The target is a NIPSNAP family protein from Micrococcales, and the sequence shown may be a single domain of it. Its binding site spans helices, strands and the loops between them. The binder is an antibody Fv.

Target: MTFELRTYRSTPGRIDSLLARFRDHTDAIFATHGMVSLGYWVSDSDADTLIYVLRHDGDPALNWAAFQADPAWQAAKATSIEGGEIVADIQSIMMSPTDFSRAM

Starting design: VH: EVKLVESGGGLVKPGGSLKLSCAASGFTFSYYSMSWVRQSPEKRLEWVAEVSSSGSLKYYPDTVTGRFTISRDNAKNILYLEMSSLRSEDTAMYYCTRRFEDYFFHFLFEYWGQGTLVTVSA VL: DILLTQSPASLSASVGETVTITCRASENINFFLAWYQQKQGKSPQLLVYNTLVRYEGVPSRFSGSGSDTQFSLKINTLQPEDFGTYYCQHATKRPPTFGGGTKLEIK

The two are predicted to dock like this:
Amino acid sequence: MTFELRTYRSTPGRIDSLLARFRDHTDAIFATHGMVSLGYWVSDSDADTLIYVLRHDGDPALNWAAFQADPAWQAAKATSIEGGEIVADIQSIMMSPTDFSRAM
Amino acid sequence: EVKLVESGGGLVKPGGSLKLSCAASGFTFSYYSMSWVRQSPEKRLEWVAEVSSSGSLKYYPDTVTGRFTISRDNAKNILYLEMSSLRSEDTAMYYCTRRFEDYFFHFLFEYWGQGTLVTVSA
Amino acid sequence: DILLTQSPASLSASVGETVTITCRASENINFFLAWYQQKQGKSPQLLVYNTLVRYEGVPSRFSGSGSDTQFSLKINTLQPEDFGTYYCQHATKRPPTFGGGTKLEIK
């Protein structure tokens, strides 16, 4: 079981569009591909920054490939960017759990 | 069918300028970030420019910053690369590419045109 | 910038043989490595991404492996159409960079 920290920076002024895509589409689609979100946060110091943590059930490389190929995701992405891109940057950190984390 | 066709290459003297074009078809052009990748006579590949789907965000490596400008016309489905202050080391085949990314924001080049040759020689 | 070192620089092999080419990254790139195939006189074509995922239409005789800094592309049972140059490319951050290439020639 592998964990992934994701940091997205929205294009300026588009954070609400990014949050809407996650709320309305992305989170549910993750769950169909062995990708379970543990939480979503917006940075208090940078309102255009979204941070979330995923637990991968299975191989993260294969999970992301299956997610990308999902027609539901492709449709959601296409709709979200009709007014221009909403994501300017993404960072990913793969993580292993420690034995003192609270249950998740 | 995704199709990318480059044009505008040619022979130019050092210090000169050239503008490359890439005609895109077979996909919704305005939904995708686009890049230019060049291949030297020694067959080395180098990414040299990227533009976001709207055209508002542009990125370059240090090797070309200040000399190259990427742009796009989403109404005409054309990607451009304006090159100035050209040097002999800019001699290369220039490929128009469509990025394969989004949820990773990772730099994969899914479709490539046939390329247009730029030769910078005294 | 992340430096990718490919080996060997060139390789001769016969149809039906199995070959492996390698790519080493100067820093940890997790699984964000791609392979491209370039046939003589053609543009590069995406072959494998995310270390091990074959692009659509790529035959199963191509397989990628590795992680972190050490990666391999294996071609089982070489076919005549597999000639060309293979490039690795990291996809983790700007600038994306390519390896120097491995030229695969038939004996």
């Amino acid at each position: 079981m592998t964990f992934e920290l994701r940091t997205y920076r929205s294009t300026p002024g588009r954070i609400d569009s990014l949050l809407a895509r996650f709320r309305d589409h992305t989170d549910a689609i993750f769950a169909t591909h062995g990708m379970v979100s543990l939480g979503y946060w917006v940075s208090d110091s940078d309102a255009d920054t979204l941070i979330y943590v995923l637990r991968h059930d299975g191989d993260p490389a294969l999970n992301w490939a299956a997610f990308q190929a999902d027609p539901a995701w492709q449709a959601a992405k296409a709709t979200s960017i009709e007014g221009g891109e909403i994501v300017a940057d993404i960072q990913s950190i793969m993580m292993s759990p420690t034995d003192f984390s609270r249950a998740m | 069918e995704v199709k990318l066709v480059e044009s505008g290459g040619g022979l130019v003297k050092p210090g000169g300028s050239l503008k490359l074009s890439c005609a895109a078809s077979g996909f919704t052009f305005s939904y995708y970030s686009m890049s230019w990748v060049r291949q030297s006579p020694e067959k080395r590949l180098e990414w040299v420019a990227e533009v976001s789907s709207s055209g508002s965000l542009k990125y370059y490596p240090d090797t070309v910053t200040g000399r190259f400008t990427i742009s796009r016309d989403n109404a005409k489905n054309i990607l451009y690369l304006e090159m100035s202050s050209l040097r002999s080391e800019d001699t290369a085949m220039y490929y128009c590419t469509r990025r394969f990314e989004d949820y990773f924001f990772h730099f994969l080049f899914e479709y490539w045109g046939q390329g247009t040759l730029v030769t910078v020689s005294a | 910038d992340i430096l990718l070192t490919q080996s060997p620089a060139s390789l001769s092999a016969s149809v039906g043989e199995t070959v492996t080419i390698t790519c080493r990254a100067s820093e940890n790139i997790n699984f964000f490595l791609a392979w491209y195939q370039q046939k003589q006189g053609k543009s590069p074509q995406l072959l494998v991404y995310n270390t091990l995922v074959r692009y659509e239409g790529v035959p199963s005789r191509f397989s990628g492996s590795g992680s972190d800094t050490q990666f391999s592309l294996k071609i089982n049972t070489l076919q005549p159409e597999d000639f060309g140059t293979y490039y690795c490319q990291h996809a983790t951050k700007r600038p994306p960079t390519f390896g120097g290439g491995t030229k695969l020639e038939i004996k």

Numbering is sequential along each chain. Antibody residues are marked heavy or light, and unmarked residues belong to the target. At the outset, the heavy chain lies against Trp64, Trp73 and the stretch from Ala78 to Ala88, while the light chain covers Pro60, Ala61, Leu62, Ala65, Ser92 and Met94. All structures and outcomes are computational predictions of the interface, not measurements. Each variant is built on and compared with the template, the best design up to that point.

The first substitution, heavy Glu101→Asp, shortens a CDR-H3 side chain that only grazes Gln68 and Lys77. The variant ranks better and becomes the template. The aspartate packs against Gln68 and forms a salt bridge with Lys77, while heavy Tyr59 gains a hydrogen bond to the Ala88 backbone. The charge is unchanged, so the shorter side chain probably places it more favorably.

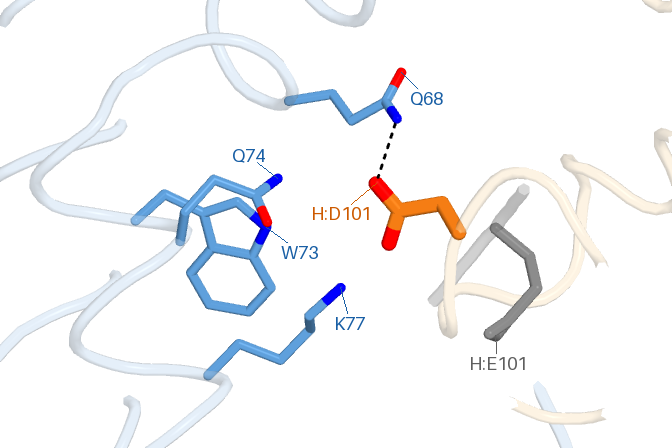
Heavy Glu101→Asp near Gln68, Trp73 and Lys77, with the old side chain in gray, the new one in orange and target residues in blue. In every panel, a dashed line is a polar contact in that particular model; a bond that most other predictions lack is treated as absent in the text.

Heavy Tyr103→Ile replaces a CDR-H3 ring that rests on Trp64 and Gln68. Predicted affinity is essentially unchanged, and the template stands. Isoleucine packs against Trp73 instead, apparently trading one nonpolar contact for another of similar value.

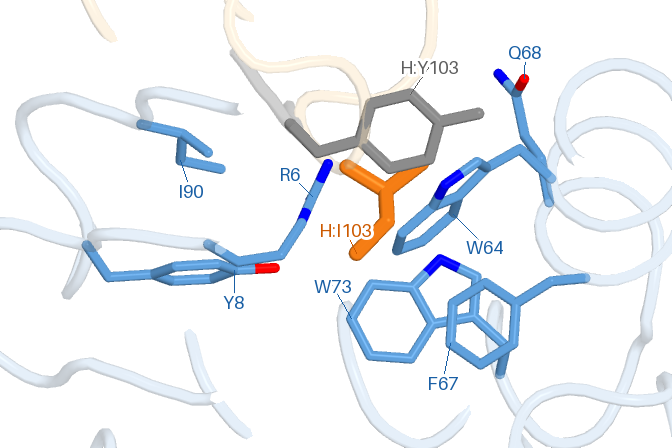
Heavy Tyr103→Ile with Trp64, Phe67, Gln68 and Trp73.

Heavy Tyr31→Phe/Ser54→Gly alters a CDR-H1 residue in contact with Ala78 and a CDR-H2 residue at the fringe of Glu85. This variant ranks worse. Phenylalanine keeps Ala78 and reaches Ile81, and the glycine backbone hydrogen-bonds to Glu85. These contacts do not explain the decline, and neither substitution can be singled out.

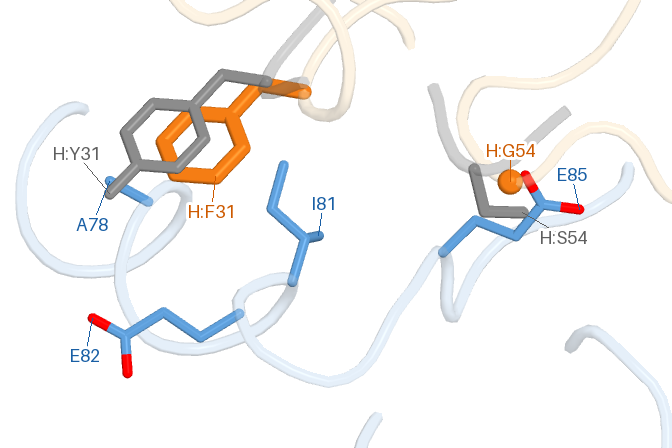
Heavy Tyr31→Phe/Ser54→Gly with Ala78, Ile81, Glu82 and Glu85.

Heavy Ser56→Met lengthens another CDR-H2 residue that has only slight contact with Glu85. The ranking holds steady, and the template is retained. Methionine remains just as peripheral, suggesting that the added bulk finds no surface to cover, although heavy Tyr103 now touches Val87.

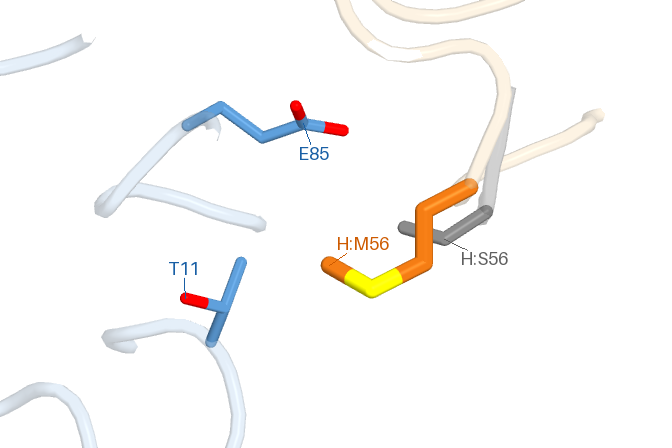
Heavy Ser56→Met beside Thr11 and Glu85.

Heavy Tyr103→Glu/Phe105→Met removes two CDR-H3 rings, both packed against Trp64 and the first also against Gln68. Predicted affinity increases, and both substitutions enter the template. The glutamate forms a salt bridge with Arg21, makes backbone hydrogen bonds with Arg6 and Tyr8, and packs against Trp73, Lys77 and Val87. Methionine lies along Ile90, Gln91 and Ser92. The loop seems to gain both a charge partner and a fit against the strand, but this variant alone cannot divide the credit.

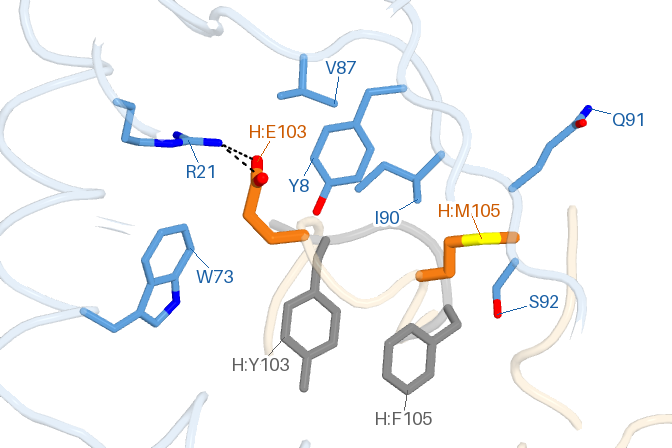
Heavy Tyr103→Glu/Phe105→Met with Tyr8, Arg21, Trp73, Val87, Ile90, Gln91 and Ser92.

In CDR-L2, light Leu52→Ala truncates a side chain that meets Leu62. The substitution is expected to reduce affinity. Alanine makes no steady contact with the target, so the likely cost is the loss of hydrophobic packing between the leucines.

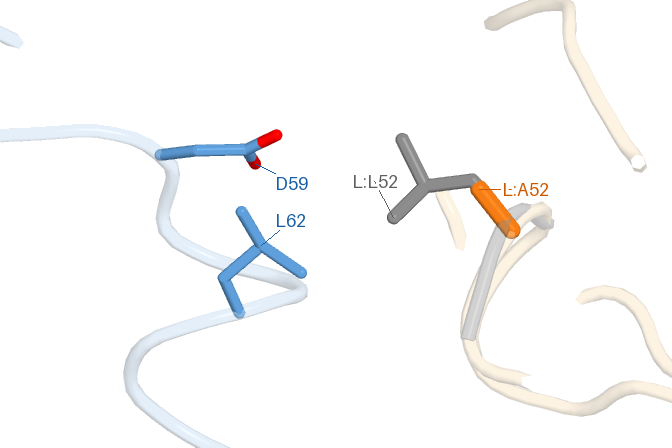
Light Leu52→Ala near Asp59 and Leu62.

Heavy Ser52→Asp changes a CDR-H2 residue that packs against Glu85 and hydrogen-bonds to it. The result ranks worse than the template. The aspartate merely brushes Thr11, and the hydrogen bonds that heavy Ser54 and heavy Ser56 make to Glu85 in this template disappear, although heavy Ser33 gains one. A larger, negatively charged side chain probably keeps Glu85 from settling against the loop.

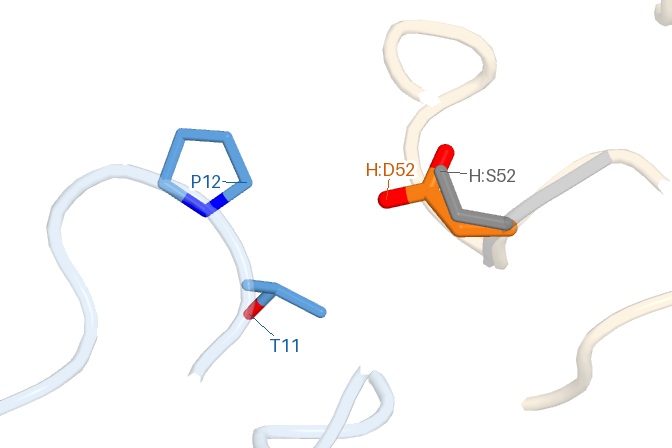
Heavy Ser52→Asp near Thr11 and Pro12, with the old binder superimposed on the new pose.

Heavy Glu103→Asp shortens the acid that pairs with Arg21 and lies against Trp73, Lys77 and Val87. No appreciable change in affinity is predicted, so glutamate stays. Aspartate preserves the Arg21 salt bridge and the backbone hydrogen bonds, and it also pairs with Lys77. Its contact with Val87 lapses, as does that of heavy Met105 with Ser92. Either length appears able to deliver the negative charge.

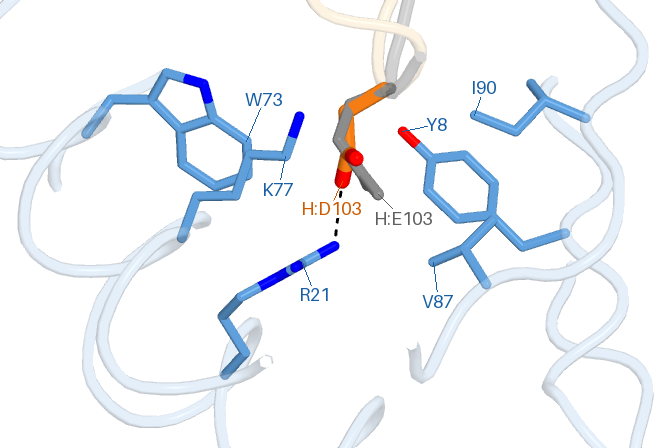
Heavy Glu103→Asp with Tyr8, Arg21, Trp73, Lys77 and Val87.

Heavy Phe104→Gly deletes the CDR-H3 ring that sits on Trp64 and Gln68. The variant ranks about level with the template and is not adopted. Glycine only skims Arg6 and Trp64, and neighboring contacts rearrange. Heavy Asp102 packs against Gln68, heavy Glu103 gains a hydrogen bond to Tyr8 while leaving Lys77 and Val87, and heavy Asp101 exchanges its Lys77 salt bridge for a backbone hydrogen bond. These adjustments may offset the missing ring.

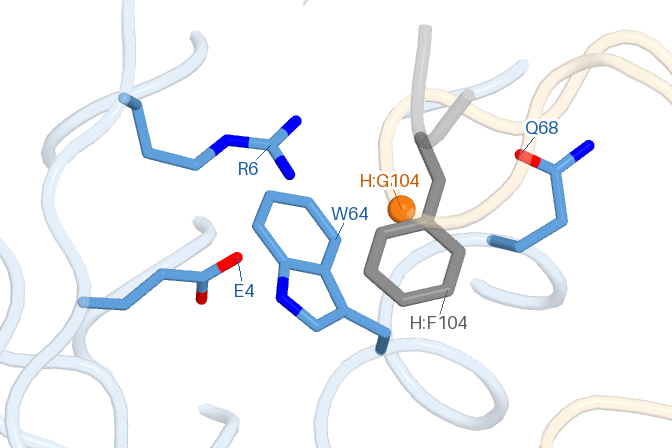
Heavy Phe104→Gly with Glu4, Arg6, Trp64 and Gln68.

Heavy Tyr59→Pro replaces the CDR-H2 side chain that hydrogen-bonds to the Ala88 backbone. Predicted affinity decreases. Proline has no lasting contact with the target, and heavy Met105 loses its packing on Ile90 and Gln91. The missing hydrogen bond is a plausible cause, though proline may also strain the antibody backbone.

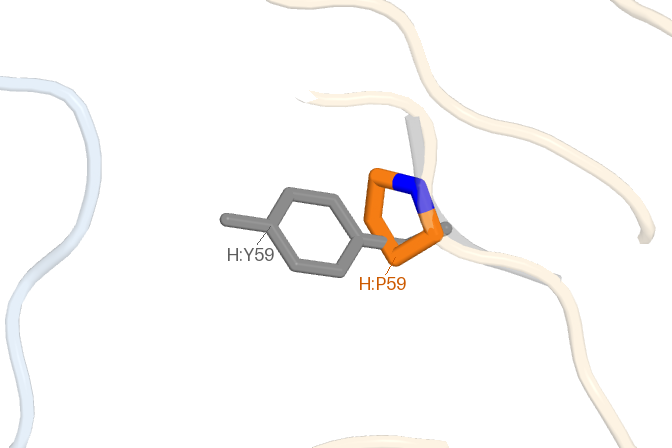
Heavy Tyr59→Pro, with the old binder superimposed on the new pose and no target residue near enough to be drawn.

Light Phe31→Leu exchanges a CDR-L1 ring spanning Pro60, Ala61 and Met94 for a smaller, branched side chain. This design ranks worse. Leucine makes only marginal contact with the same residues, and some CDR-H3 packing is lost as well. The broad, flat ring is probably better suited to bridging this nonpolar patch.

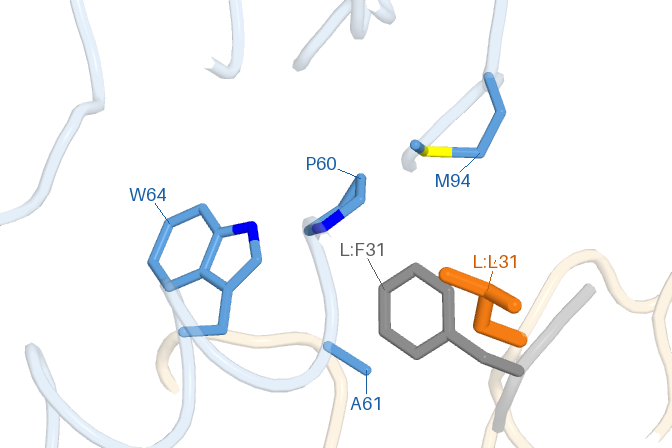
Light Phe31→Leu with Pro60, Ala61, Trp64 and Met94.

Heavy Met105→Gly removes the side chain that runs along Ile90, Gln91 and Ser92. The modelled affinity decreases. Only a faint contact with Ile90 remains, which suggests that packing against this strand contributes. The comparison favors methionine over no side chain, but does not test it against the original phenylalanine.

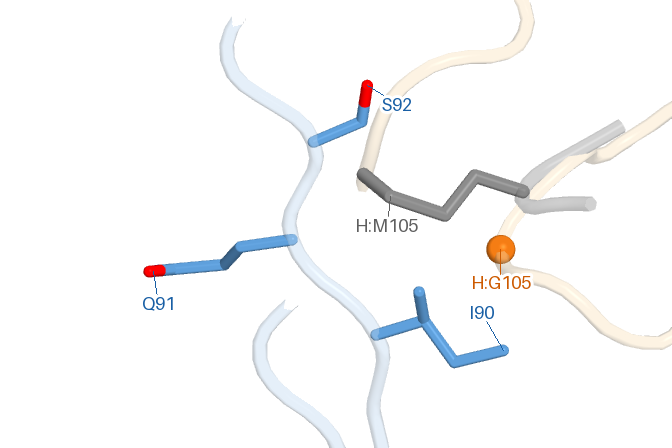
Heavy Met105→Gly beside Ile90, Gln91 and Ser92.

Heavy Asp101→Ser neutralizes the residue that packs against Gln68 and pairs with Lys77. The variant ranks worse. Serine scarcely reaches Lys77, heavy Ser54 loses its backbone hydrogen bond to Glu85, and heavy Met105 leaves Gln91 and Ser92. The aspartate may therefore steady the wider interface in addition to supplying a salt bridge.

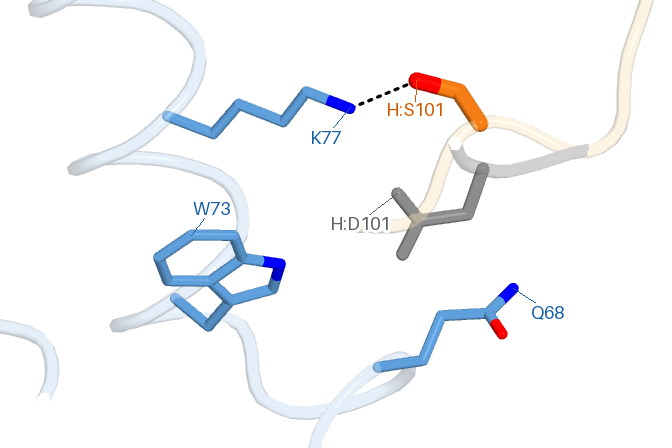
Heavy Asp101→Ser with Gln68, Trp73 and Lys77.

Heavy Glu103→Tyr restores the starting residue in place of the acid paired with Arg21, leaving heavy Met105 in position. The reversion is expected to reduce affinity. Tyrosine packs against Trp64, Gln68 and Trp73 but lacks the salt bridge and the backbone hydrogen bonds to Arg6 and Tyr8, and heavy Met105 again loses Gln91 and Ser92. This isolates a contribution from the glutamate. Since aspartate matches glutamate and isoleucine only matches tyrosine, negative charge is the likely advantage.

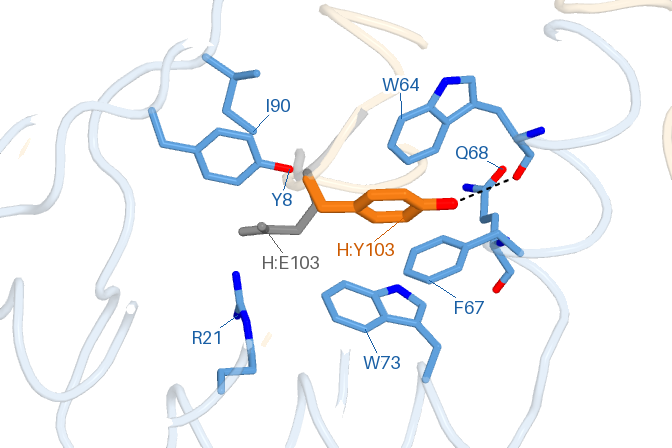
Heavy Glu103→Tyr with Tyr8, Arg21, Trp64, Gln68 and Trp73.

Heavy Asp102→Arg/light Asn50→Gly changes both chains. The aspartate, in CDR-H3, lightly touches Lys77 and Ile90, while the asparagine, in CDR-L2, packs against Ala61 and hydrogen-bonds to its backbone. Together the substitutions rank worse. Arginine packs against Gln68, glycine hardly meets Ala61, and the pose shifts, moving heavy Tyr31 from Ala78 to Glu82. A positive charge near Lys77, the lost hydrogen bond or both could be responsible.

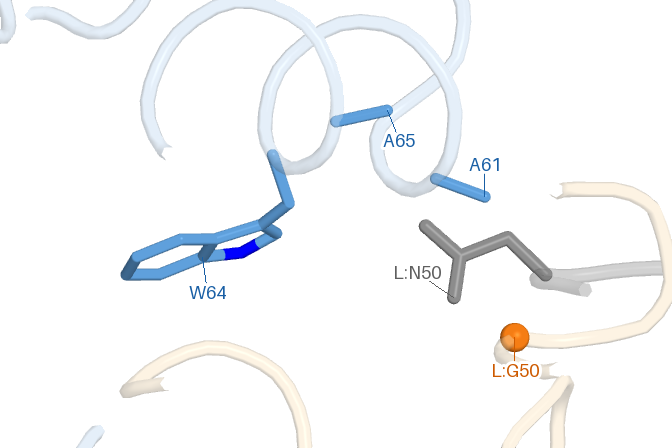
Light Asn50→Gly with Ala61, Trp64 and Ala65.

Heavy Asp101→Gln puts a longer, neutral amide where the aspartate contacts Gln68 and pairs with Lys77. Predicted affinity decreases. Glutamine packs against Lys77 and makes a backbone hydrogen bond with it, but cannot form the salt bridge. The pose shifts, separating heavy Ser52 from Glu85. Taken with serine and the original glutamate, this suggests that the position benefits from both negative charge and short reach.

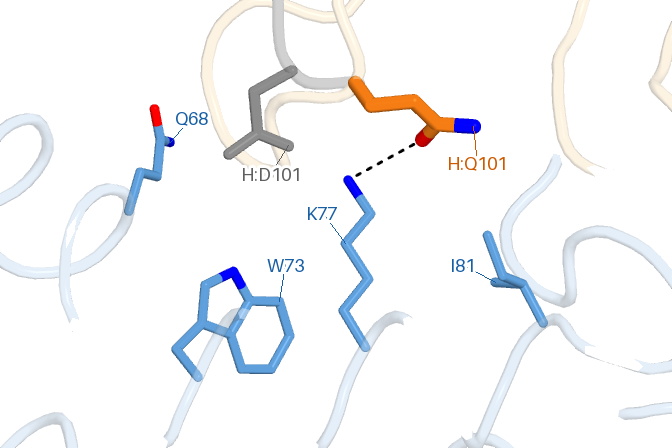
Heavy Asp101→Gln with Gln68, Trp73, Lys77 and Ile81.

Heavy Ser52→Gly removes a small side chain that packs against Glu85 and shares a hydrogen bond with it. The substitution is expected to enhance affinity and is carried into the template. Glycine itself has little contact with Glu85, but the backbone of heavy Leu57 now hydrogen-bonds to that residue, and light Arg94 bonds to the Ala88 backbone. The vacated space probably lets Glu85 sit closer within the loop, consistent with the poorer result for the larger aspartate.

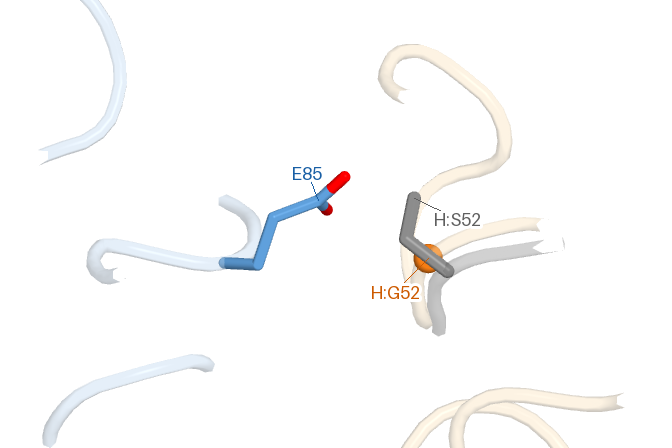
Heavy Ser52→Gly beside Glu85.

Heavy Gly55→Lys/Phe104→Tyr alters a CDR-H2 glycine at the edge of Glu85 and the CDR-H3 residue that packs against Trp64 and Gln68 and makes a backbone hydrogen bond with Arg6. The variant ranks far worse. Lysine finds no steady partner despite its complementary charge, and tyrosine keeps only the Trp64 contact. Heavy Ser54 and heavy Ser56 lose their hydrogen bonds to Glu85. The loop may need glycine to hold its shape, or the added hydroxyl may disturb CDR-H3, but the effects cannot be separated.

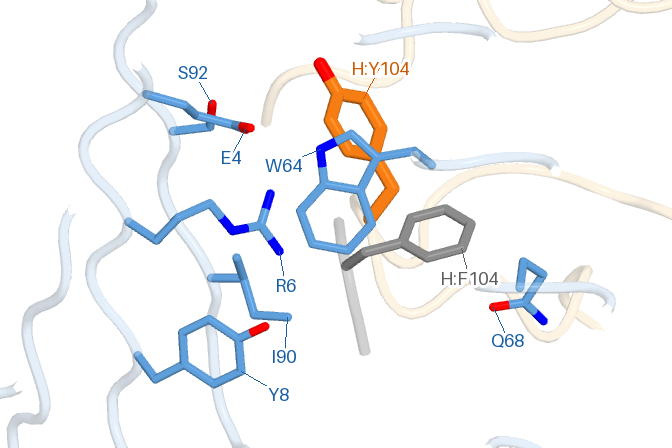
Heavy Phe104→Tyr with Arg6, Tyr8, Trp64, Gln68 and Ile90.

The best design overall carries heavy Ser52→Gly/Glu101→Asp/Tyr103→Glu/Phe105→Met and an unchanged light chain. It ranks far better than the starting design, and its interface is predicted with confidence.

Final design: VH: EVKLVESGGGLVKPGGSLKLSCAASGFTFSYYSMSWVRQSPEKRLEWVAEVGSSGSLKYYPDTVTGRFTISRDNAKNILYLEMSSLRSEDTAMYYCTRRFDDEFMHFLFEYWGQGTLVTVSA VL: DILLTQSPASLSASVGETVTITCRASENINFFLAWYQQKQGKSPQLLVYNTLVRYEGVPSRFSGSGSDTQFSLKINTLQPEDFGTYYCQHATKRPPTFGGGTKLEIK

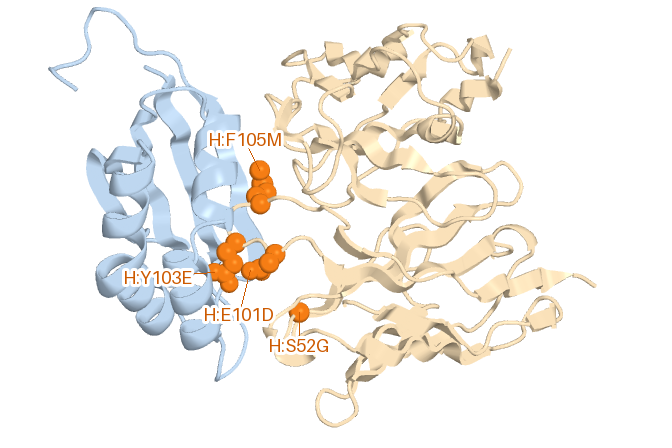
The final complex, with the target in pale blue, the antibody in pale orange and side chains that differ from the start as orange spheres.

The predictions favor a binder that meets the target's basic residues with acids from CDR-H3: aspartate at heavy 101 for Lys77, and glutamate or aspartate at heavy 103 for Arg21. Heavy Phe104 covers Trp64 and Gln68, although glycine is tolerated there. Methionine is preferred to glycine at heavy 105, even though it is not among the steady contacts in the final model. Around Glu85, the favored arrangement is a roomy CDR-H2 loop, with glycine at heavy 52 and hydrogen bonds from heavy Ser54, heavy Ser56 and the heavy Leu57 backbone. Heavy Tyr59 and light Arg94 engage the Ala88 backbone, and the arginine also pairs with Asp89.

On the light chain, the predictions favor full-sized hydrophobic side chains, with light Phe31 across Pro60, Ala61 and Met94, and light Leu52 against Leu62. They argue against shrinking either residue, neutralizing heavy 101 or 103, placing an acid at heavy 52 or introducing proline at heavy 59. The added positive charges at heavy 55 and 102 also warrant caution, although each is tested only alongside another substitution.